An arginine on a helix, standing beside a patch of tyrosines and leucines, is the landmark of this site. The target is a subtilisin-like protease fibronectin type-III domain-containing protein from flowering plants (Mesangiospermae), possibly just one domain of it, and the binder is a 65-residue minibinder. Every structure and binding outcome here is a computer prediction, not a measurement.

Target sequence: MDSSQGHQWQLPMLQELQRYYSPAAIRSAIMTTANALDNTDTALKDQLTGLPATPLDFGAGHVNPNKAMDPRLIYNMGFQDYVDLLCRLGYNKKQMSAVLRRNQWSCNQNPTDLNYPYFITIFPRNTSSVIAETFSRVVTNVGDDTTIYRAIVVVPSGISIKVEPSTLTFTSKYQKQSFVMSIEIDKVAPNTQYGYLKWIDQHEHIVSSPIVAISG

Starting binder: MTIEDLLKEIEKMAKDEESKIFVKRKTDQIRETASKGLPEKEYLDQVVDNLFKIKVHLLIKKNEQ

Modelled complex:
Amino acid sequence: MDSSQGHQWQLPMLQELQRYYSPAAIRSAIMTTANALDNTDTALKDQLTGLPATPLDFGAGHVNPNKAMDPRLIYNMGFQDYVDLLCRLGYNKKQMSAVLRRNQWSCNQNPTDLNYPYFITIFPRNTSSVIAETFSRVVTNVGDDTTIYRAIVVVPSGISIKVEPSTLTFTSKYQKQSFVMSIEIDKVAPNTQYGYLKWIDQHEHIVSSPIVAISG
Amino acid sequence: MTIEDLLKEIEKMAKDEESKIFVKRKTDQIRETASKGLPEKEYLDQVVDNLFKIKVHLLIKKNEQ
Repeated sequence: MDSSQGHQWQLPMLQELQRYYSPAAIRSAIMTTANALDNTDTALKDQLTGLPATPLDFGAGHVNPNKAMDPRLIYNMGFQDYVDLLCRLGYNKKQMSAVLRRNQWSCNQNPTDLNYPYFITIFPRNTSSVIAETFSRVVTNVGDDTTIYRAIVVVPSGISIKVEPSTLTFTSKYQKQSFVMSIEIDKVAPNTQYGYLKWIDQHEHIVSSPIVAISG
Repeated sequence: MTIEDLLKEIEKMAKDEESKIFVKRKTDQIRETASKGLPEKEYLDQVVDNLFKIKVHLLIKKNEQ
């Protein structure tokens, strides 16, 4: 049972991760090292609903503790990143105040620039022919001092992805590198579509991020 | 308004039984997080992540109709 089995090993892993990482870094480590369901019918199902889990529901039964303890790259977030994410969700001032437990903040960041470990685009069904969006990200090296990552994109037909730069080079631990991912979607595509951006180093360490395209 | 007021508004957005169960599970997780007196970054990380997952779930369900 995927959800019940996850509980027995999570506490020691969580305690070890908490020694070294912020909450955002822990979520990034778990999400980017989770095993993907790519070519089998082993898709996880929600125990209560029976529906297949989406890439965003990975956490029970798919967690890879050894890889999560060595995540290689981290999509870190600070307070302002949480504020900007809430702004993207469309809450008004009173709702924001309720969540943040504060009465002052600013929604200053473009939502596509939020440093979240996955990529979600929402496109209108009946507008112009091509939907284009860009995402800016910063990753922090928590692996080896010297490493090189190459971008690999796995997406269904009808989606085009460009990653710039397509190679990230690190010469020290905790060095940060930035990249931009550009997505173009065919407007005739079906409902929700899923893909992945993978950063793979020279020793086959994989940092994987879901790409989700939702017709809105 | 309180966070409980917000969570009740969010629970009303779920129209089908699958969504009601999913959303209720996430809002109950937020209630538990909010009761713990966690440091601000840990609190926000858990609450905002659950709010985001609710939004994505409801958007996916709306598109499947």

The binder has three helices, and the third makes most of the contacts, running past the target's Arg27, Tyr82 and Tyr116 toward Ile122 and Ile214. Each trial makes substitutions in the template, meaning the best binder so far, and is compared with it.

Q: Trial 1 makes D45W, V48L and L59R, all in helix 3. What happens?

A: The set is predicted to destabilize the complex. Binder Asp45 forms a salt bridge with target Arg27 and a hydrogen bond with Tyr82; tryptophan lies against both but keeps neither bond. Leu48 retains valine's contacts with target Tyr82, Leu85 and Leu86, while Arg59 only grazes target Ile122, where leucine packed. Losing the aspartate's bonds is a plausible cause, but no substitution is isolated. The template stays.

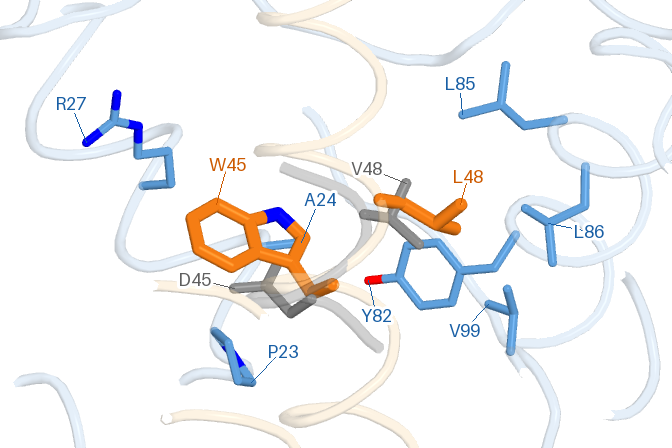
D45W and V48L near target Arg27, Tyr82 and Leu86, with old side chains gray, new ones orange and target residues blue. Only one of the repeated predictions is pictured each time, with dashes for its possible hydrogen bonds; the description keeps to bonds found in a majority of the models.

Q: What does E18K, a charge reversal in helix 2, do in trial 2?

A: Predicted affinity is about the same. Glutamate rests on target Leu51, and lysine rests on Thr49 instead. Neither forms a salt bridge, which may be why the charge matters little. Glu18 remains.

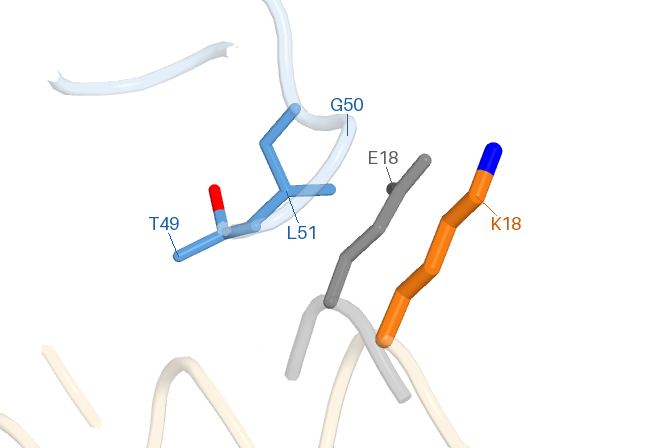
E18K beside target Thr49, Gly50 and Leu51.

Q: Trial 3 combines M1Y at the N-terminus, L6Q in helix 1 and N63S in helix 3. How does it fare?

A: Predicted stability hardly changes, so the template stands. Tyr1 adds target Ala98 to methionine's contacts with Lys94 and Gln95. Gln6 keeps target Gln95 but loses Tyr91, and binder Glu9 loses its hydrogen bond to Gln95. Ser63 bonds to target Thr192, whereas asparagine bonded to the Ser215 backbone. These gains and losses may cancel or simply be minor.

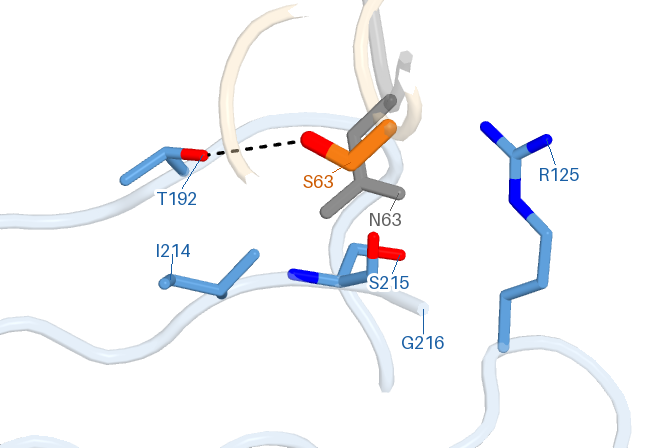
N63S near target Thr192, Ile214 and Ser215.

Q: In trial 4, what comes of L59F in helix 3?

A: The predicted affinity holds level. The larger ring keeps leucine's contact with target Ile122 and reaches Ile214 and Gly216, while binder Lys55 picks up target Tyr91. The added contacts do not explain why nothing is gained. Leu59 stays.

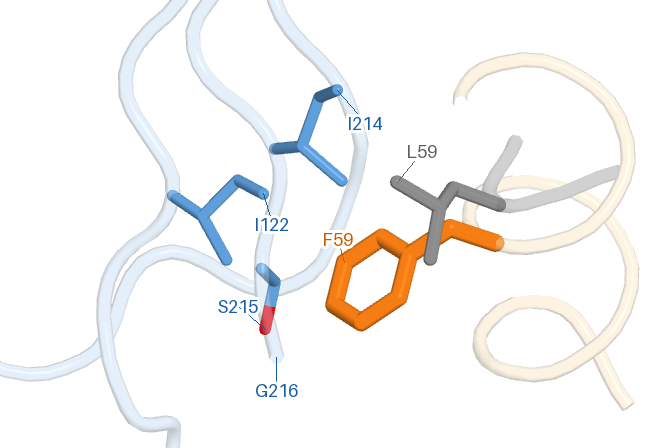
L59F with target Ile122, Ile214 and Gly216.

Q: How does helix 3 take E42D, L44M and K55R in trial 5?

A: Together they leave predicted stability much as it was, and none is kept. The shorter Asp42 lets go of target Pro23. Met44, also hydrophobic, fits against target Phe79, Tyr82 and Leu100 as leucine did. Arg55 still lies on target Leu89 and adds a hydrogen bond to its backbone. The binder shifts, losing the Glu9 bond to target Gln95 and the Asp49 salt bridge to target Arg27, so neither seems indispensable here.

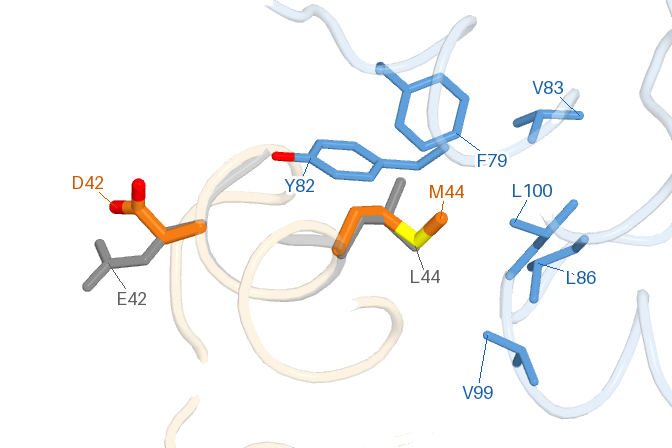
L44M and E42D, with the old binder overlaid on the new pose and target Phe79, Tyr82 and Leu100 drawn.

Q: Trial 6 pairs R25Q in helix 2 with K61R and N63L in helix 3. What is the result?

A: No real change in affinity is predicted. Binder Arg25's salt bridge with target Asp46 becomes a hydrogen bond from glutamine. Position 61 has no lasting contact with either side chain. Leu63 cannot make asparagine's hydrogen bond to target Ser215 and settles against Ile122 and Gly216 instead. The template is retained.

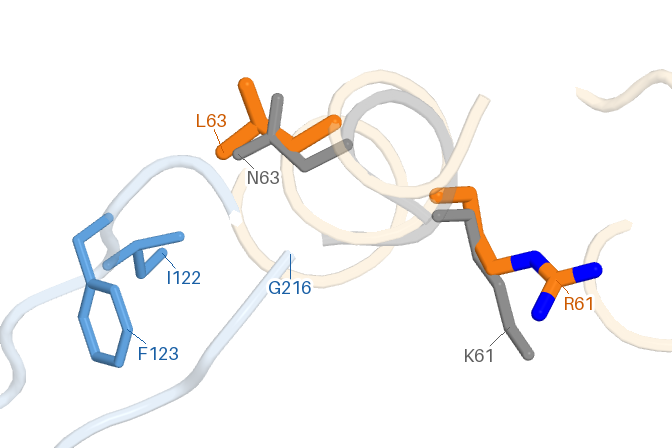
N63L and K61R, with the old binder overlaid on the new pose and target Ile122, Phe123 and Gly216 drawn.

Q: What does trial 7 show for I3L in helix 1?

A: It is predicted to be neutral and is not adopted. Isoleucine brushes target Ala98, and leucine brushes Ala98 and Val99. Exchanging isomers at so light a contact probably buries little extra surface.

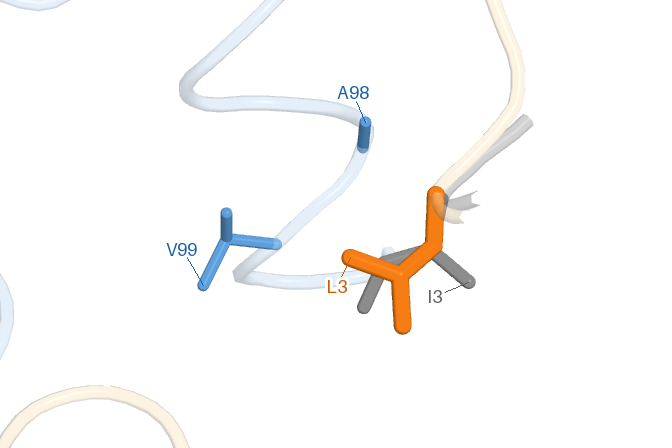
I3L next to target Ala98 and Val99.

Q: Trial 8 shortens an acidic side chain in helix 3 with E40D. What follows?

A: Predicted affinity stays about level. Glutamate lies on target Phe79 and pairs with Arg102; aspartate leaves Phe79 but pairs with both Arg101 and Arg102. A backbone hydrogen bond to target Arg101 passes from binder Ala34 to Leu38, and binder Ile3 gains target Val99. The extra salt bridge may count for little because water competes for surface charges. Glu40 is kept.

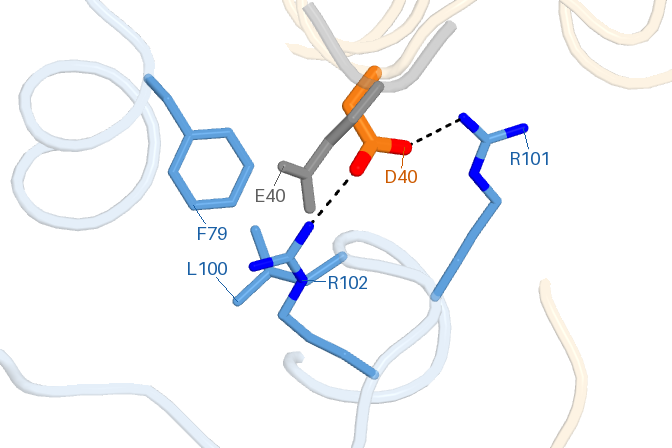
E40D with target Phe79, Arg101 and Arg102.

Q: What is the effect of E18R in helix 2, in trial 9?

A: The complex is predicted to be about as stable as before. Arginine rests on target Leu51 just as glutamate does. With lysine also neutral, this position appears indifferent to the sign of its charge. The template is unchanged.

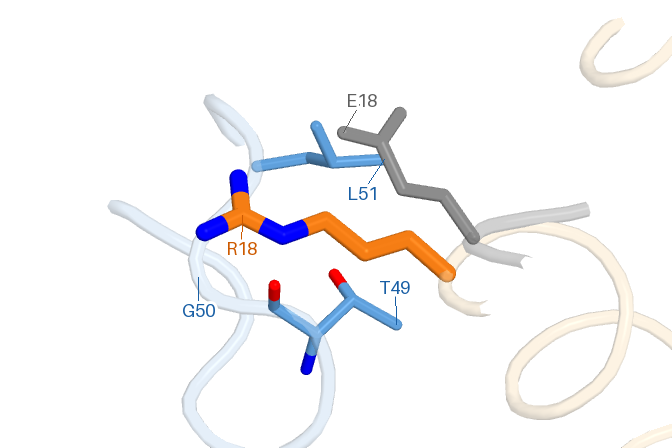
E18R beside target Thr49, Gly50 and Leu51.

Q: Trial 10 places N63P near the end of helix 3. What does it do?

A: It makes no appreciable difference to predicted affinity and is set aside. Proline gives up asparagine's hydrogen bond to the target Ser215 backbone and finds no stable contact, suggesting that the bond contributes little. Proline usually disrupts helices, but little helix remains beyond this point.

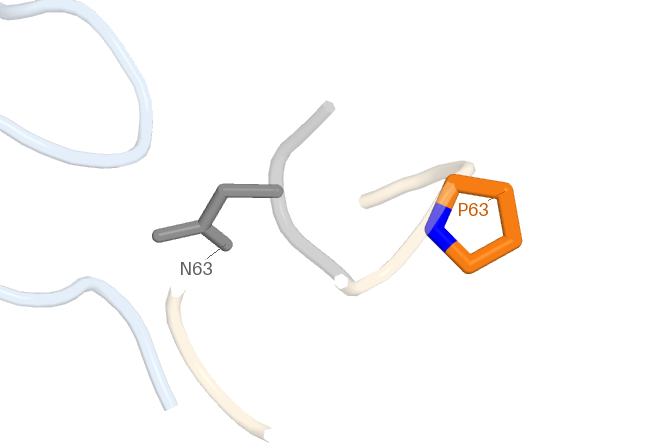
N63P, with the old binder overlaid on the new pose and no target residue near enough to draw.

Q: What do E40K, I60Q and K62N, all in helix 3, bring in trial 11?

A: Predicted stability is essentially unmoved, as is the template. Lys40 replaces the salt bridge to target Arg102 with a nearby like charge and leaves Phe79. Gln60 keeps target Thr192, trading isoleucine's contact with Ile214 for a hydrogen bond to Tyr194. Asn62 skims target Arg125, where lysine had no firm contact, and binder Phe52 gains target Leu56. Any cost of repulsion seems small or offset.

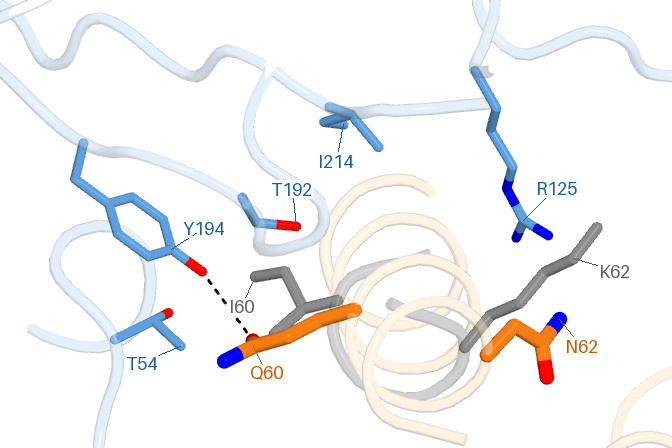
I60Q and K62N near target Arg125, Thr192, Tyr194 and Ile214.

Q: Trial 12 makes F52L in the middle of helix 3. How does it compare?

A: This substitution is predicted to stabilize the complex. Phenylalanine sits against target Leu85, Tyr116 and Ile120; leucine keeps all three and adds Leu89. A smaller, branched side chain probably fits this hydrophobic hollow better than a rigid ring. As the only change, F52L earns the credit and enters the template.

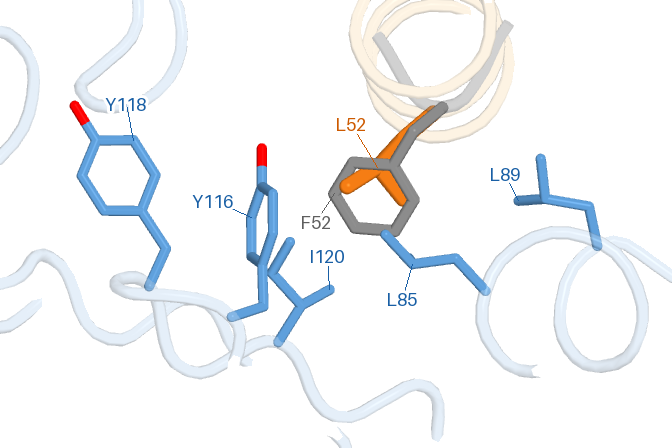
F52L among target Leu85, Leu89, Tyr116 and Ile120.

Q: What happens in trial 13, with M1E at the N-terminus, F22K in helix 2 and L44F in helix 3?

A: Predicted affinity matches that of the new template, and none is carried forward. Glu1 keeps target Gln95 but loses Lys94. Where Phe22 grazed target Asp46 and Asp57, lysine lies on the first and forms a salt bridge with the second. Phe44 keeps leucine's contacts with target Phe79, Tyr82 and Leu100, suggesting room for varied hydrophobic shapes. Binder Val56 gains target Ile120, and binder Glu40 loses target Phe79.

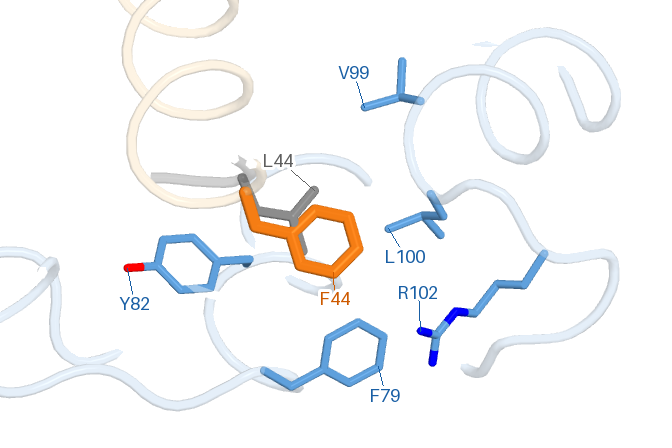
L44F with target Phe79, Tyr82 and Leu100.

Q: Trial 14 repeats I3L in helix 1, now alongside Leu52. What is the outcome?

A: Again the prediction is for no change in stability. Leucine makes only glancing contact with target Ala98 and Val99, much as isoleucine does with Ala98. Ile3 stays.

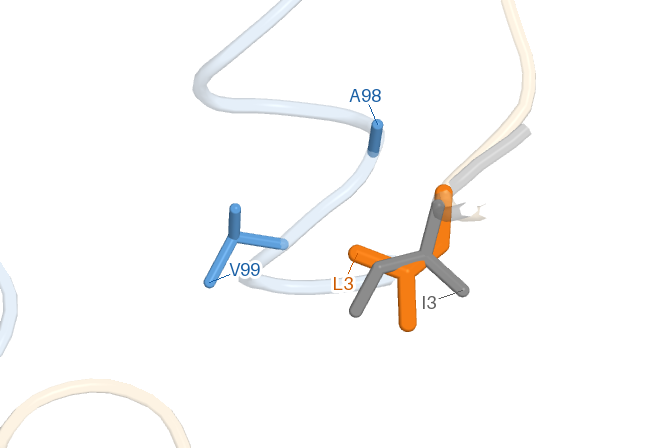
I3L near target Ala98 and Val99.

Q: Trial 15 changes consecutive helix 3 residues with N50D, L51K and L52M. What results?

A: Predicted affinity is far lower, and the set is dropped. The binder cannot be placed reliably, so its new contacts are unknown. In the template, Asn50 makes no lasting target contact, Leu51 lies on target Val99, and Leu52 fills the hollow at target Leu85, Leu89, Tyr116 and Ile120. Putting lysine's charge against a hydrophobic surface is a likely problem, though the other substitutions may share the blame.

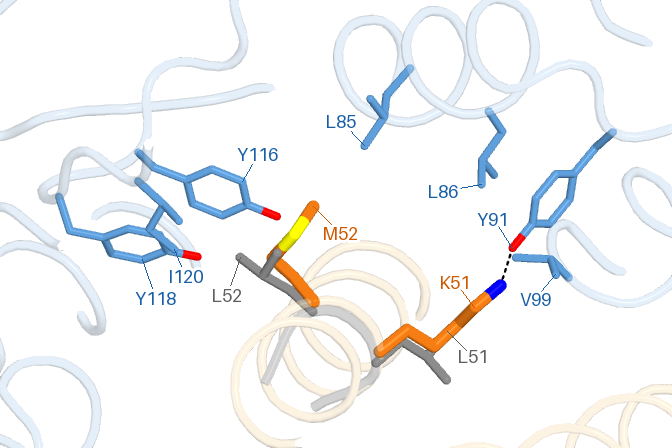
L52M and L51K with target Leu85, Tyr91, Val99 and Tyr116.

Q: How do K41D, Y43R and N63A in helix 3 fare in trial 16?

A: Predicted affinity is higher, and all three join the template. Asp41 sits on target Pro23, which lysine only grazed. Arg43 preserves tyrosine's hydrogen bond to the target Val99 backbone and its contact with Arg101, despite their like charges. Ala63 gives up target Asn191 and the Ser215 bond, just skimming Ile122 through Arg125 and Gly216.

The binder also shifts. Its Glu40 leaves target Phe79 and Arg102 to pair with Arg101, and its Ala34 loses the backbone bond to that arginine. Binder Leu51 gains target Tyr91, and binder Ile60 gains target Ile122. Better seating of helix 3 may explain the gain, but no single substitution can be credited.

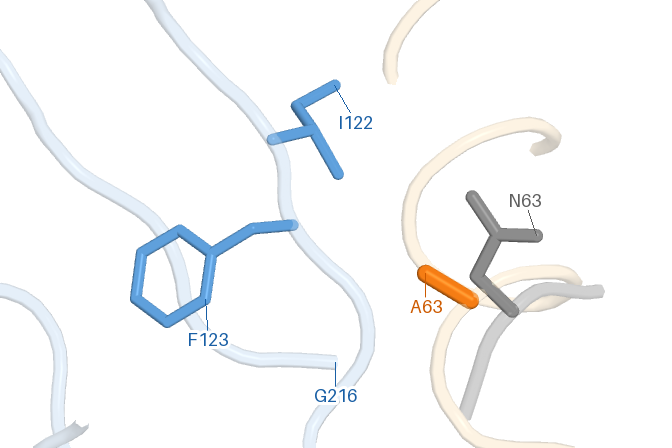
N63A, with the old binder overlaid on the new pose and target Ile122, Phe123 and Gly216 drawn.

Q: What does A63T, near the end of helix 3, do in trial 17?

A: The predicted complex is neither more nor less stable to any clear degree. Threonine rests on target Gly216 in place of alanine's faint contacts, and binder Leu6 gains target Tyr91. This fits the tolerance already seen at position 63. Alanine is kept.

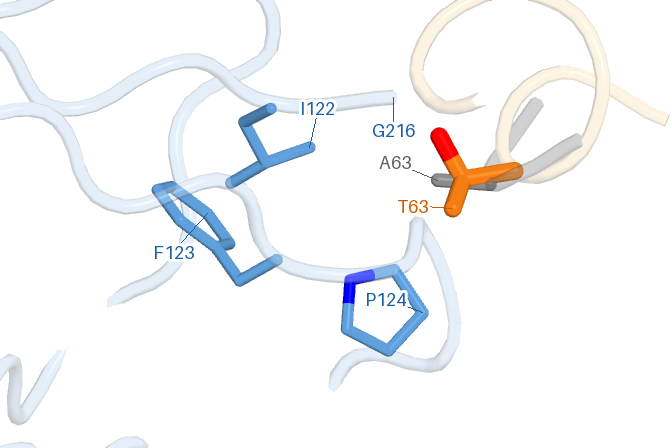
A63T near target Ile122, Pro124 and Gly216.

Q: Trial 18 combines T2V near the N-terminus with D45W and L59E in helix 3. What happens?

A: The combination is predicted to destabilize the complex severely and is not kept. Positions 2 and 59 only brush target Ala98 and Ile122, respectively, before and after. Trp45 again covers target Pro23, Ala24, Arg27 and Tyr82 without aspartate's salt bridge or hydrogen bond, and binder Asp49 loses its own bridge to Arg27. Binder Met1 leaves target Gln95, Glu40 switches from target Arg101 to Arg102, and Leu44 gains target Val99. Depriving Arg27 of both acidic partners is a likely cause, although both D45W trials also put a charge at position 59.

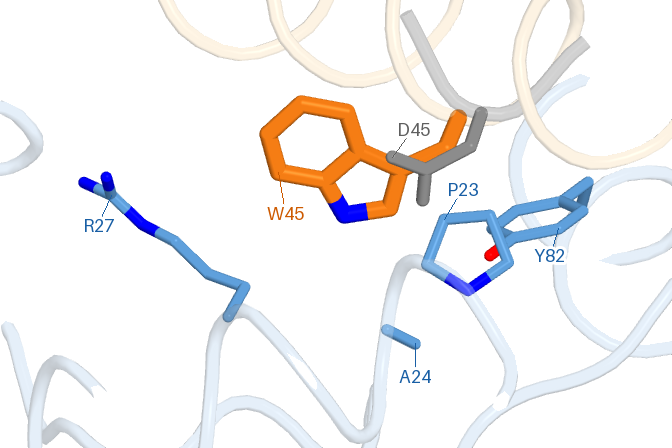
D45W with target Pro23, Ala24, Arg27 and Tyr82.

The best design overall comes from trial 16 and carries K41D, Y43R, F52L and N63A. Its predicted affinity is far higher than the starting binder's, and its interface is modelled with confidence.

Final binder: MTIEDLLKEIEKMAKDEESKIFVKRKTDQIRETASKGLPEDERLDQVVDNLLKIKVHLLIKKAEQ

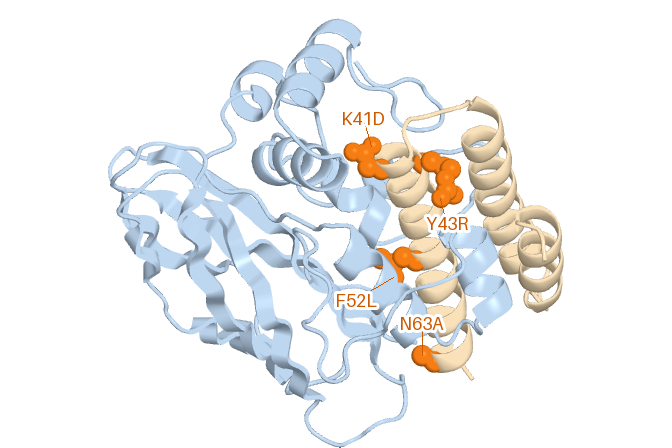
The whole final complex, with the target pale blue, the binder pale orange and side chains that differ from the start as orange spheres.

For this target, the predictions favor a helix with a hydrophobic face flanked by acidic residues. Binder positions 44, 48, 51 and 52 cover target Phe79, Tyr82, Leu85, Leu86, Tyr91, Val99, Leu100 and Tyr116. Position 44 appears to accept leucine, methionine or phenylalanine, whereas 52 prefers leucine to phenylalanine. Binder Asp45 and Asp49 pair with target Arg27 and hydrogen-bond to Tyr82 and Tyr116, respectively. Asp41, Arg43 and Ala63 are favored as a group, while binder positions 3, 18 and 40 tolerate the alternatives tried.

The predictions argue against tryptophan in place of Asp45 and against lysine at position 51, and possibly against a charge at 59, though each was tried only alongside other substitutions. They favor a well-fitted hydrophobic center and acidic partners for target Arg27 over extra contacts at the edges.